# A minibinder against an HNH endonuclease

The binder covers a long helix of its target, an HNH endonuclease from Comamonadaceae, together with several neighboring loops. This surface mixes aromatic side chains with charged arginines and glutamates.

Target sequence, possibly one domain of the protein: MSVRALRSTFGPNCHWCGLPMDFDEPHGRPESATIEHLIDSTLGGVRNQKHRRLAHAICNHTRNEFRMQAEREFQRWIAARKALGKP

Starting binder, with 72 residues and three helices: QRLKLFTAKDREKVKKRYEAIVDSSDPSASPVEVYTALLRLIDEQLAEKNGTPPPPPYTPEQIEAFEKYLAQ

Here is the predicted structure of the unmutated complex.
Amino acid sequence: MSVRALRSTFGPNCHWCGLPMDFDEPHGRPESATIEHLIDSTLGGVRNQKHRRLAHAICNHTRNEFRMQAEREFQRWIAARKALGKP
Amino acid sequence: QRLKLFTAKDREKVKKRYEAIVDSSDPSASPVEVYTALLRLIDEQLAEKNGTPPPPPYTPEQIEAFEKYLAQ
Repeated sequence: MSVRALRSTFGPNCHWCGLPMDFDEPHGRPESATIEHLIDSTLGGVRNQKHRRLAHAICNHTRNEFRMQAEREFQRWIAARKALGKP
Repeated sequence: QRLKLFTAKDREKVKKRYEAIVDSSDPSASPVEVYTALLRLIDEQLAEKNGTPPPPPYTPEQIEAFEKYLAQ
């Protein structure tokens, strides 16, 4: 799905924050529309067009920053779970 | 109207919330339930900062994808 098709389907507002995006300027601006996958490509999201949305570049970047932290915190929970004898 | 950027204070608040989720999570809880709660936290914080509704809950297909990822 292209940016144009996604805009037509889901509207001009960022999936994460609900505010309008910039569709007219080169990539790299915080407000620029970028394609976001609701599920990471390693989880099969690349094949499923229904998982694509539009988001601000900066909202996507911020989300990715904290998804990396989510991975680290999950491993901390797993370690605590193992220490209590859970499988 | 204008995009509100995450500040250093916002980032610290979110970091502490991640730690709190793990500290309060039952060790017998489902791993996919804990994992998805952690992933949703930033989505909820972005929506809260901008005064918009959070994204809908993950669909069964998305949950299955997370389960497959976690089983690796």

Binding has not been measured, and every structure and outcome here is a computed prediction. Each design adds one mutation to the running best, which is initially the starting binder.

## The second helix of the binder

Problem: Say we mutate leucine 39 to glutamate in the binder. Gain, loss, or no real change in binding?

Solution: A large predicted loss. Leu39 only grazes target Arg67 and Ala70, yet with glutamate the binder cannot be placed reliably. Although an arginine is nearby, the charge may be costly in a partly buried position.

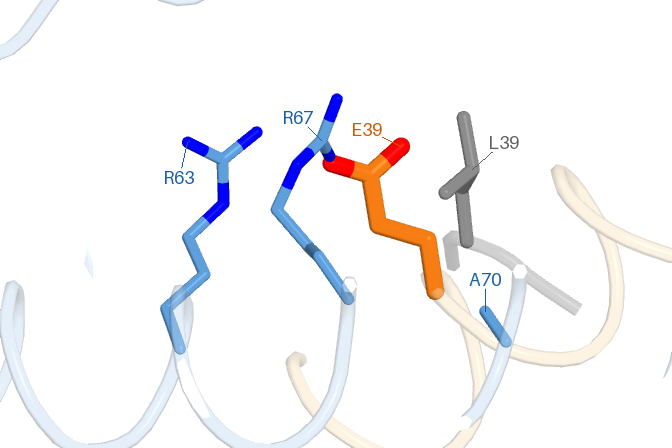
Leucine 39 to glutamate, overlaid on the earlier pose, with the old side chain gray, the new one orange, and target Arg63, Arg67 and Ala70 blue. Here and below, any dashes link polar atoms that lie close in one sampled model; a bond that most other predictions lack is treated as absent in the text.

Problem: Any binding benefit from proline 31 to tyrosine?

Solution: None. It is a severe predicted liability. Pro31 rests against target Trp77, whereas the tyrosine design has no dependable binding pose. The large ring probably does not fit where compact proline does.

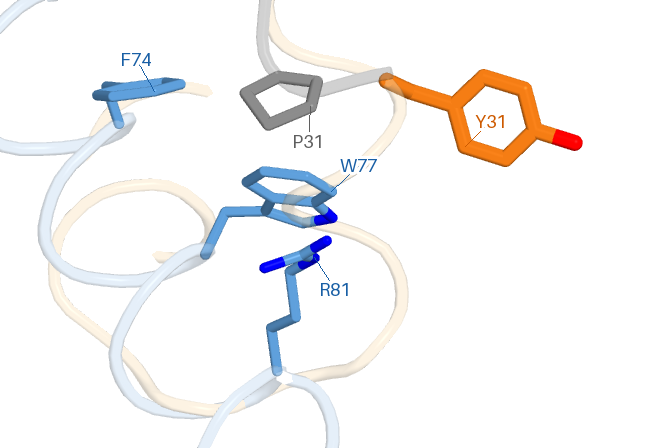
Proline 31 to tyrosine, overlaid on the earlier pose beside target Phe74, Trp77 and Arg81.

Problem: Does the proline 31 to phenylalanine design lose or gain affinity relative to the running best?

Solution: It loses a great deal of predicted affinity. Proline's contact with target Trp77 again gives way to an uncertain pose. Phenylalanine lacks tyrosine's hydroxyl, so bulk or the loss of proline's rigidity is the likelier cause.

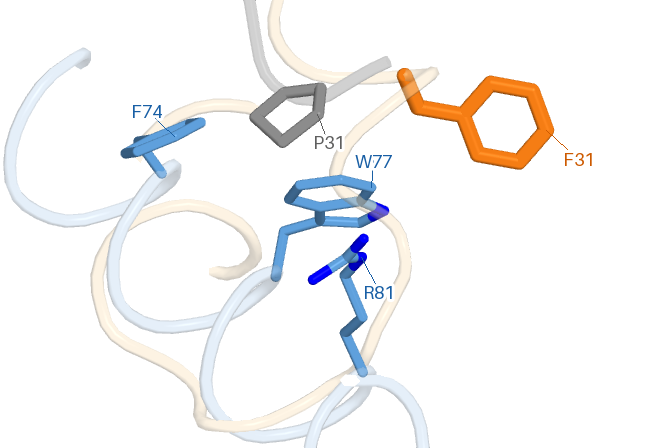
Proline 31 to phenylalanine, overlaid on the earlier pose beside target Phe74, Trp77 and Arg81.

Problem: In your opinion, does leucine 39 to isoleucine push affinity up or down?

Solution: Neither direction, the prediction suggests. Isoleucine sits more firmly against target Arg67 than leucine does, to no clear advantage. Taken with the glutamate result, this suggests that staying hydrophobic matters more here than exact shape.

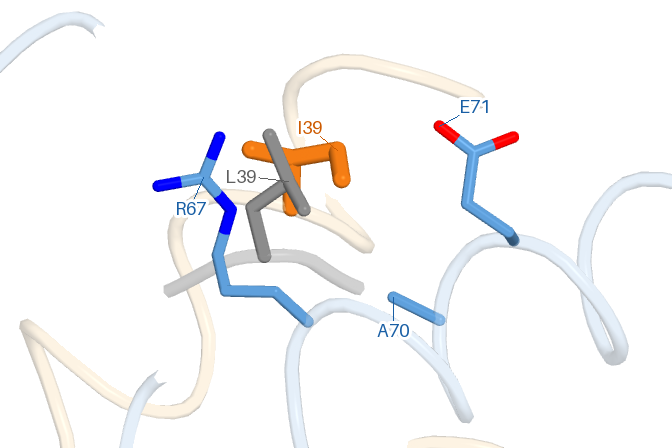
Leucine 39 to isoleucine, with target Arg67, Ala70 and Glu71.

## The first helix and its flanking loops

Problem: Say we mutate phenylalanine 6 to tryptophan. Gain, loss, or no real change?

Solution: No real change in predicted binding. Phe6, in the binder's opening loop, lies against target Thr62. Tryptophan keeps that contact and also reaches target Phe66, but the wider coverage brings no evident reward.

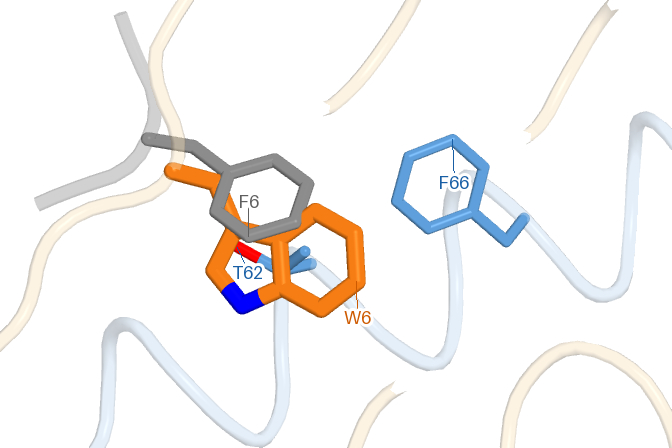
Phenylalanine 6 to tryptophan, with target Thr62 and Phe66.

Problem: Any binding benefit from aspartate 26 to arginine?

Solution: No benefit and no harm are predicted. In the loop after the first helix, either residue only brushes target Trp77. Reversing the charge probably matters little because the side chain is hardly engaged.

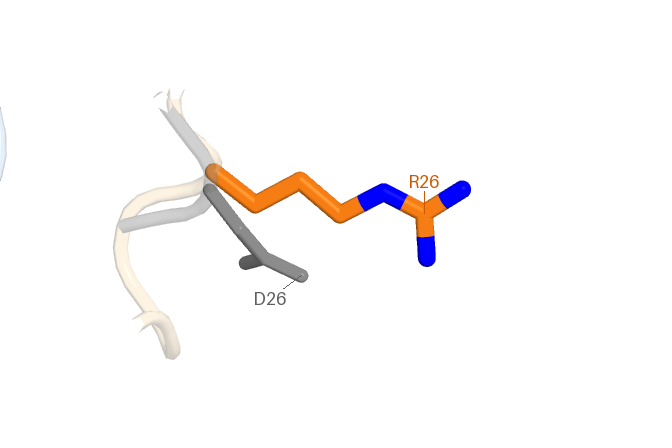
Aspartate 26 to arginine, with no target residue close enough to draw.

Problem: Can you tell whether the lysine 15 to arginine design loses or gains affinity?

Solution: Neither gain nor loss is predicted. Lys15, on the first helix, leans on target Gln69. Arginine keeps the positive charge but loosens the contact, which suggests that this packing contributes little.

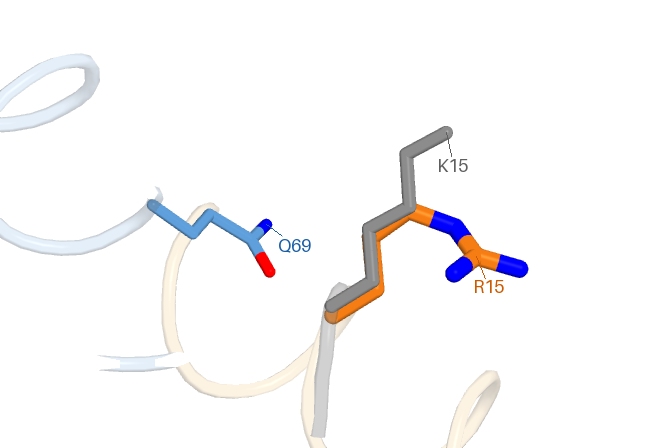
Lysine 15 to arginine, with target Gln69.

Problem: Would you expect aspartate 23 to asparagine to push affinity up or down?

Solution: Neither, as modelled. Asp23, on the first helix, forms a salt bridge with target Arg76, while neutral asparagine finds no lasting partner. The bridge may be worth little, or new contacts from binder Ser25 to target Trp77 and binder Pro27 to target Lys86 may compensate.

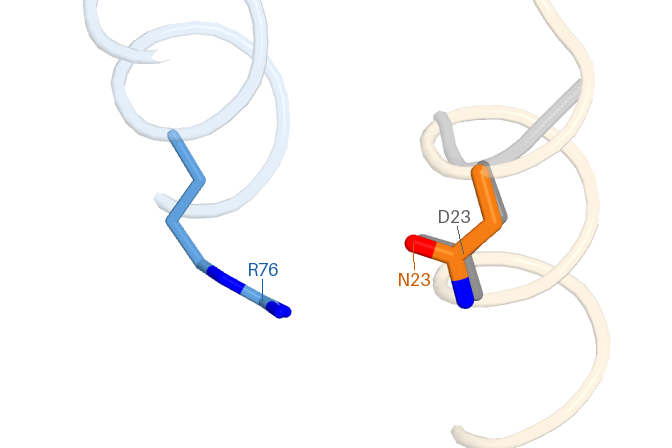
Aspartate 23 to asparagine, with target Arg76.

Problem: Suppose we change leucine 3 to serine. Gain, loss, or no real change?

Solution: No real change is predicted. Leu3, in the opening loop, nestles against target His56 and Ile58. The small, polar serine merely skims target Cys17, Ile58 and Cys59, so this end of the binder seems not to be an anchor.

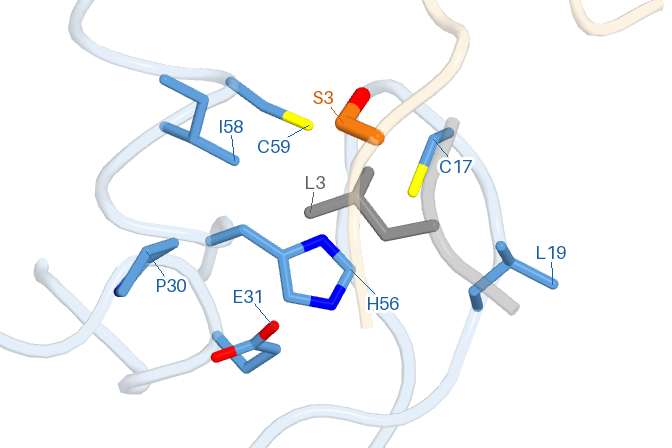
Leucine 3 to serine, with target residues including Cys17, His56, Ile58 and Cys59.

## Beside the target's tryptophans

Problem: Any binding benefit from proline 31 to leucine?

Solution: None. It is a major predicted liability. Where proline fits against target Trp77, leucine leaves the binder without a credible pose. The difficulty therefore appears to extend beyond aromatic rings.

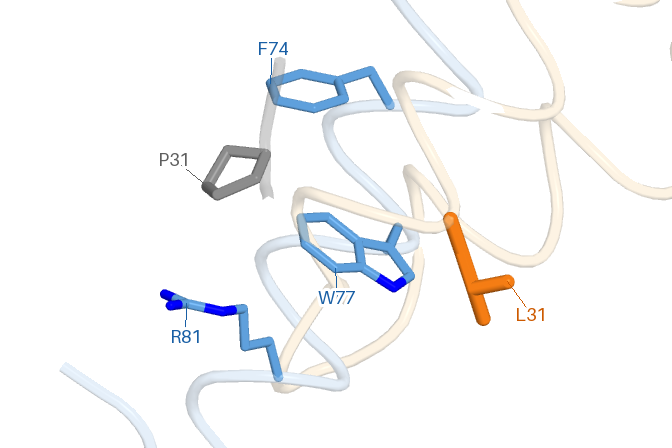
Proline 31 to leucine, overlaid on the earlier pose beside target Phe74, Trp77 and Arg81.

Problem: Does the leucine 46 to phenylalanine design lose or gain affinity relative to the running best?

Solution: Neither gain nor loss, by prediction. Leu46, on the second helix, touches target Trp16. Phenylalanine also reaches target Cys59, Thr62, Arg63 and Phe66, and the contacts do not explain why this fails to help. The starting binder remains the running best.

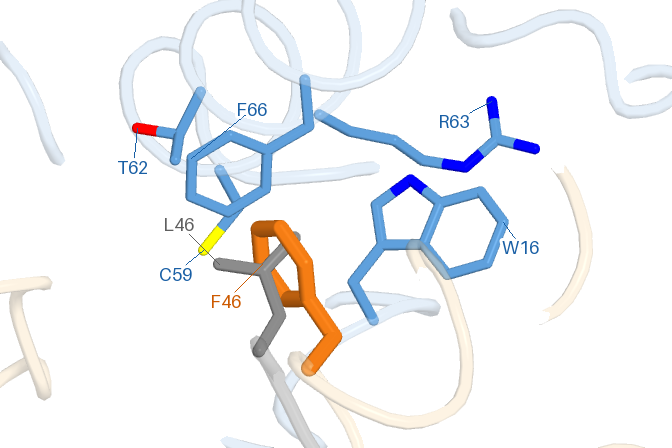
Leucine 46 to phenylalanine, with target Trp16, Cys59, Thr62, Arg63 and Phe66.

## Aromatic positions on the third and first helices

Problem: In your view, does mutating the binder's phenylalanine 66 to isoleucine push affinity up or down?

Solution: Up, according to the prediction. This third-helix position switches partners along a target loop, from Leu43 to Ile39, and binder Tyr58 also comes to rest on target Ile39. The smaller, branched side chain may let the binder settle around that hydrophobic residue. This design becomes the running best.

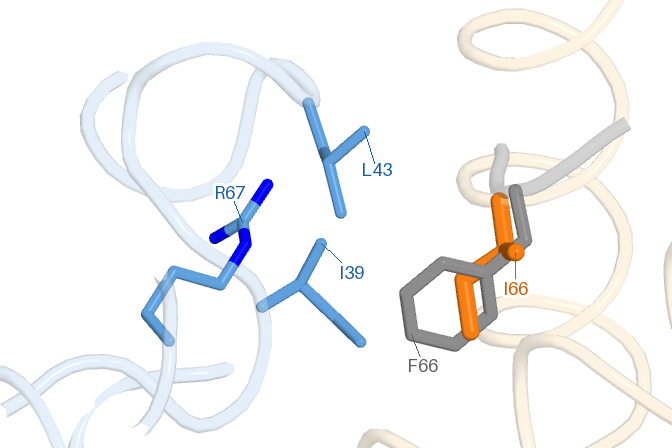
Binder phenylalanine 66 to isoleucine, with target Ile39, Leu43 and Arg67.

Problem: Say we now mutate tyrosine 18 to leucine. Gain, loss, or no real change?

Solution: A predicted gain. Tyr18, on the first helix, lies against target Phe66, Gln69 and Ala70, and leucine keeps only the latter two. Elsewhere, binder Leu39 and Ile42 close in on target Arg67. Binder Glu19 replaces binder Leu38 against target Glu73 and loses a backbone hydrogen bond to target Arg76. A smaller side chain may let the helices seat better. The mutation is carried forward with Ile66.

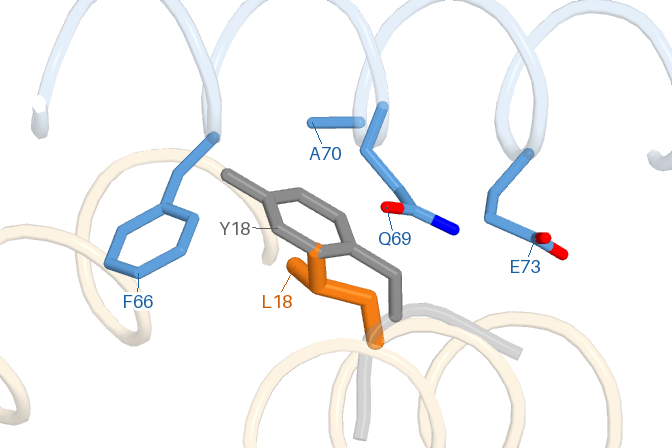
Tyrosine 18 to leucine, with target Phe66, Gln69, Ala70 and Glu73.

Problem: Any binding benefit from tyrosine 69 to leucine?

Solution: Yes, a predicted benefit. Tyr69, on the third helix, forms a hydrogen bond with target Glu71, while leucine instead lies against target Gly45. Binder Glu61 gains packing and a hydrogen bond with target His51, and binder Leu5 leaves target Ile58. A closer fit of the third helix plausibly outweighs the lost contacts. Leu69 joins Leu18 and Ile66 in the running best.

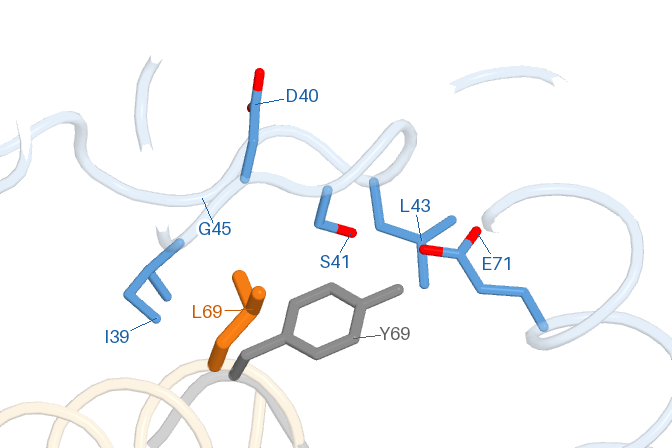
Tyrosine 69 to leucine, with target residues including Ile39, Leu43, Gly45 and Glu71.

## The two ends of the second helix

Problem: Does the proline 31 to tryptophan design lose or gain affinity relative to the running best?

Solution: It loses predicted affinity heavily. Pro31 now touches both Phe74 and Trp77 of the target, and with tryptophan no trustworthy pose emerges. As with the other replacements here, crowding or a less constrained backbone could be responsible.

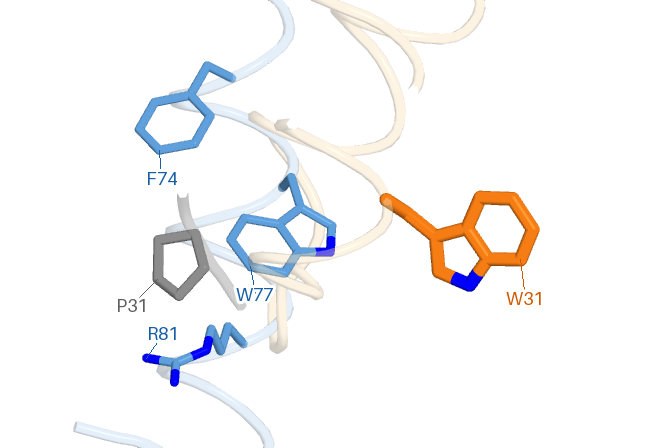
Proline 31 to tryptophan, overlaid on the earlier pose beside target Phe74, Trp77 and Arg81.

Problem: Do you think leucine 46 to tryptophan pushes affinity up or down?

Solution: Sharply down, as modelled. In the running best, Leu46 meets target Trp16, Thr62 and Arg63, and tryptophan trades Arg63 for target Cys59. Binder Thr52 loses its hydrogen bond to the backbone of target Cys17, and binder Ser25 loses its backbone hydrogen bond to target Trp77. Binder Asn50 leaves target Leu19 and bonds to the backbone of target Trp16, while binder Leu5 regains target Ile58. Since phenylalanine is tolerated, albeit in the starting binder, the larger double ring may be displacing its neighbors.

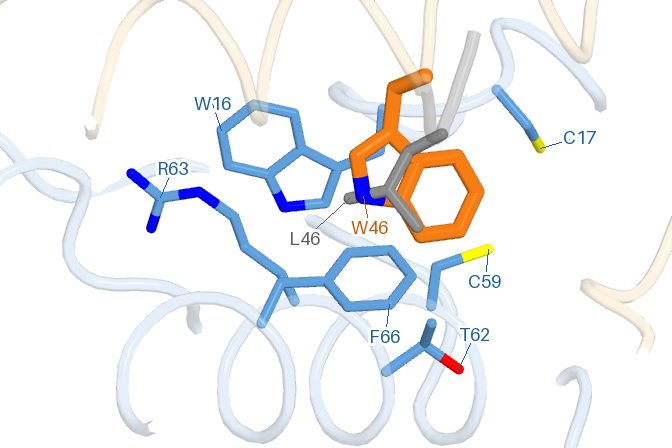
Leucine 46 to tryptophan, with target Trp16, Cys17, Cys59, Thr62, Arg63 and Phe66.

## The whole interface

The best design combines phenylalanine 66 to isoleucine, tyrosine 18 to leucine and tyrosine 69 to leucine. It is predicted to bind far better than the starting binder, and its interface is modelled with confidence.

Final sequence: QRLKLFTAKDREKVKKRLEAIVDSSDPSASPVEVYTALLRLIDEQLAEKNGTPPPPPYTPEQIEAIEKLLAQ

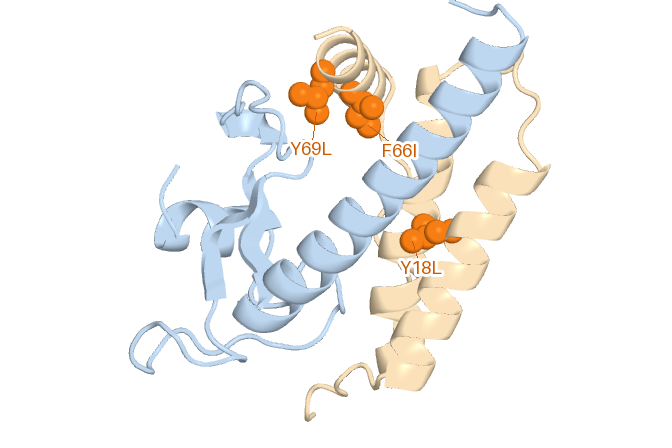
The final complex, with the target pale blue, the binder pale orange, and side chains that differ from the start as orange spheres.

The predictions favor a hydrophobic face along the target's long helix. Binder Val22, Pro31, Val34 and Leu38 cover target Phe74 and Trp77, while binder Leu39, Ile42 and Leu46 cover target Arg63, Phe66, Arg67 and nearby Trp16. Polar links, not mutated here, border this face: binder Arg11, Tyr35, Asp43 and Thr52 pair with target Glu65, Glu71, Arg63 and the Cys17 backbone, respectively.

At binder positions 18, 66 and 69, the predictions favor medium-sized aliphatic side chains over the original aromatic rings. They also favor proline at 31, leucine or isoleucine at 39, and leucine or phenylalanine at 46. Positions 3, 6, 15, 23 and 26 each tolerate the one substitution tried. The changes to avoid, by prediction, are larger residues at 31, glutamate at 39 and tryptophan at 46. On this surface, fit appears to count for more than added bulk or extra contacts.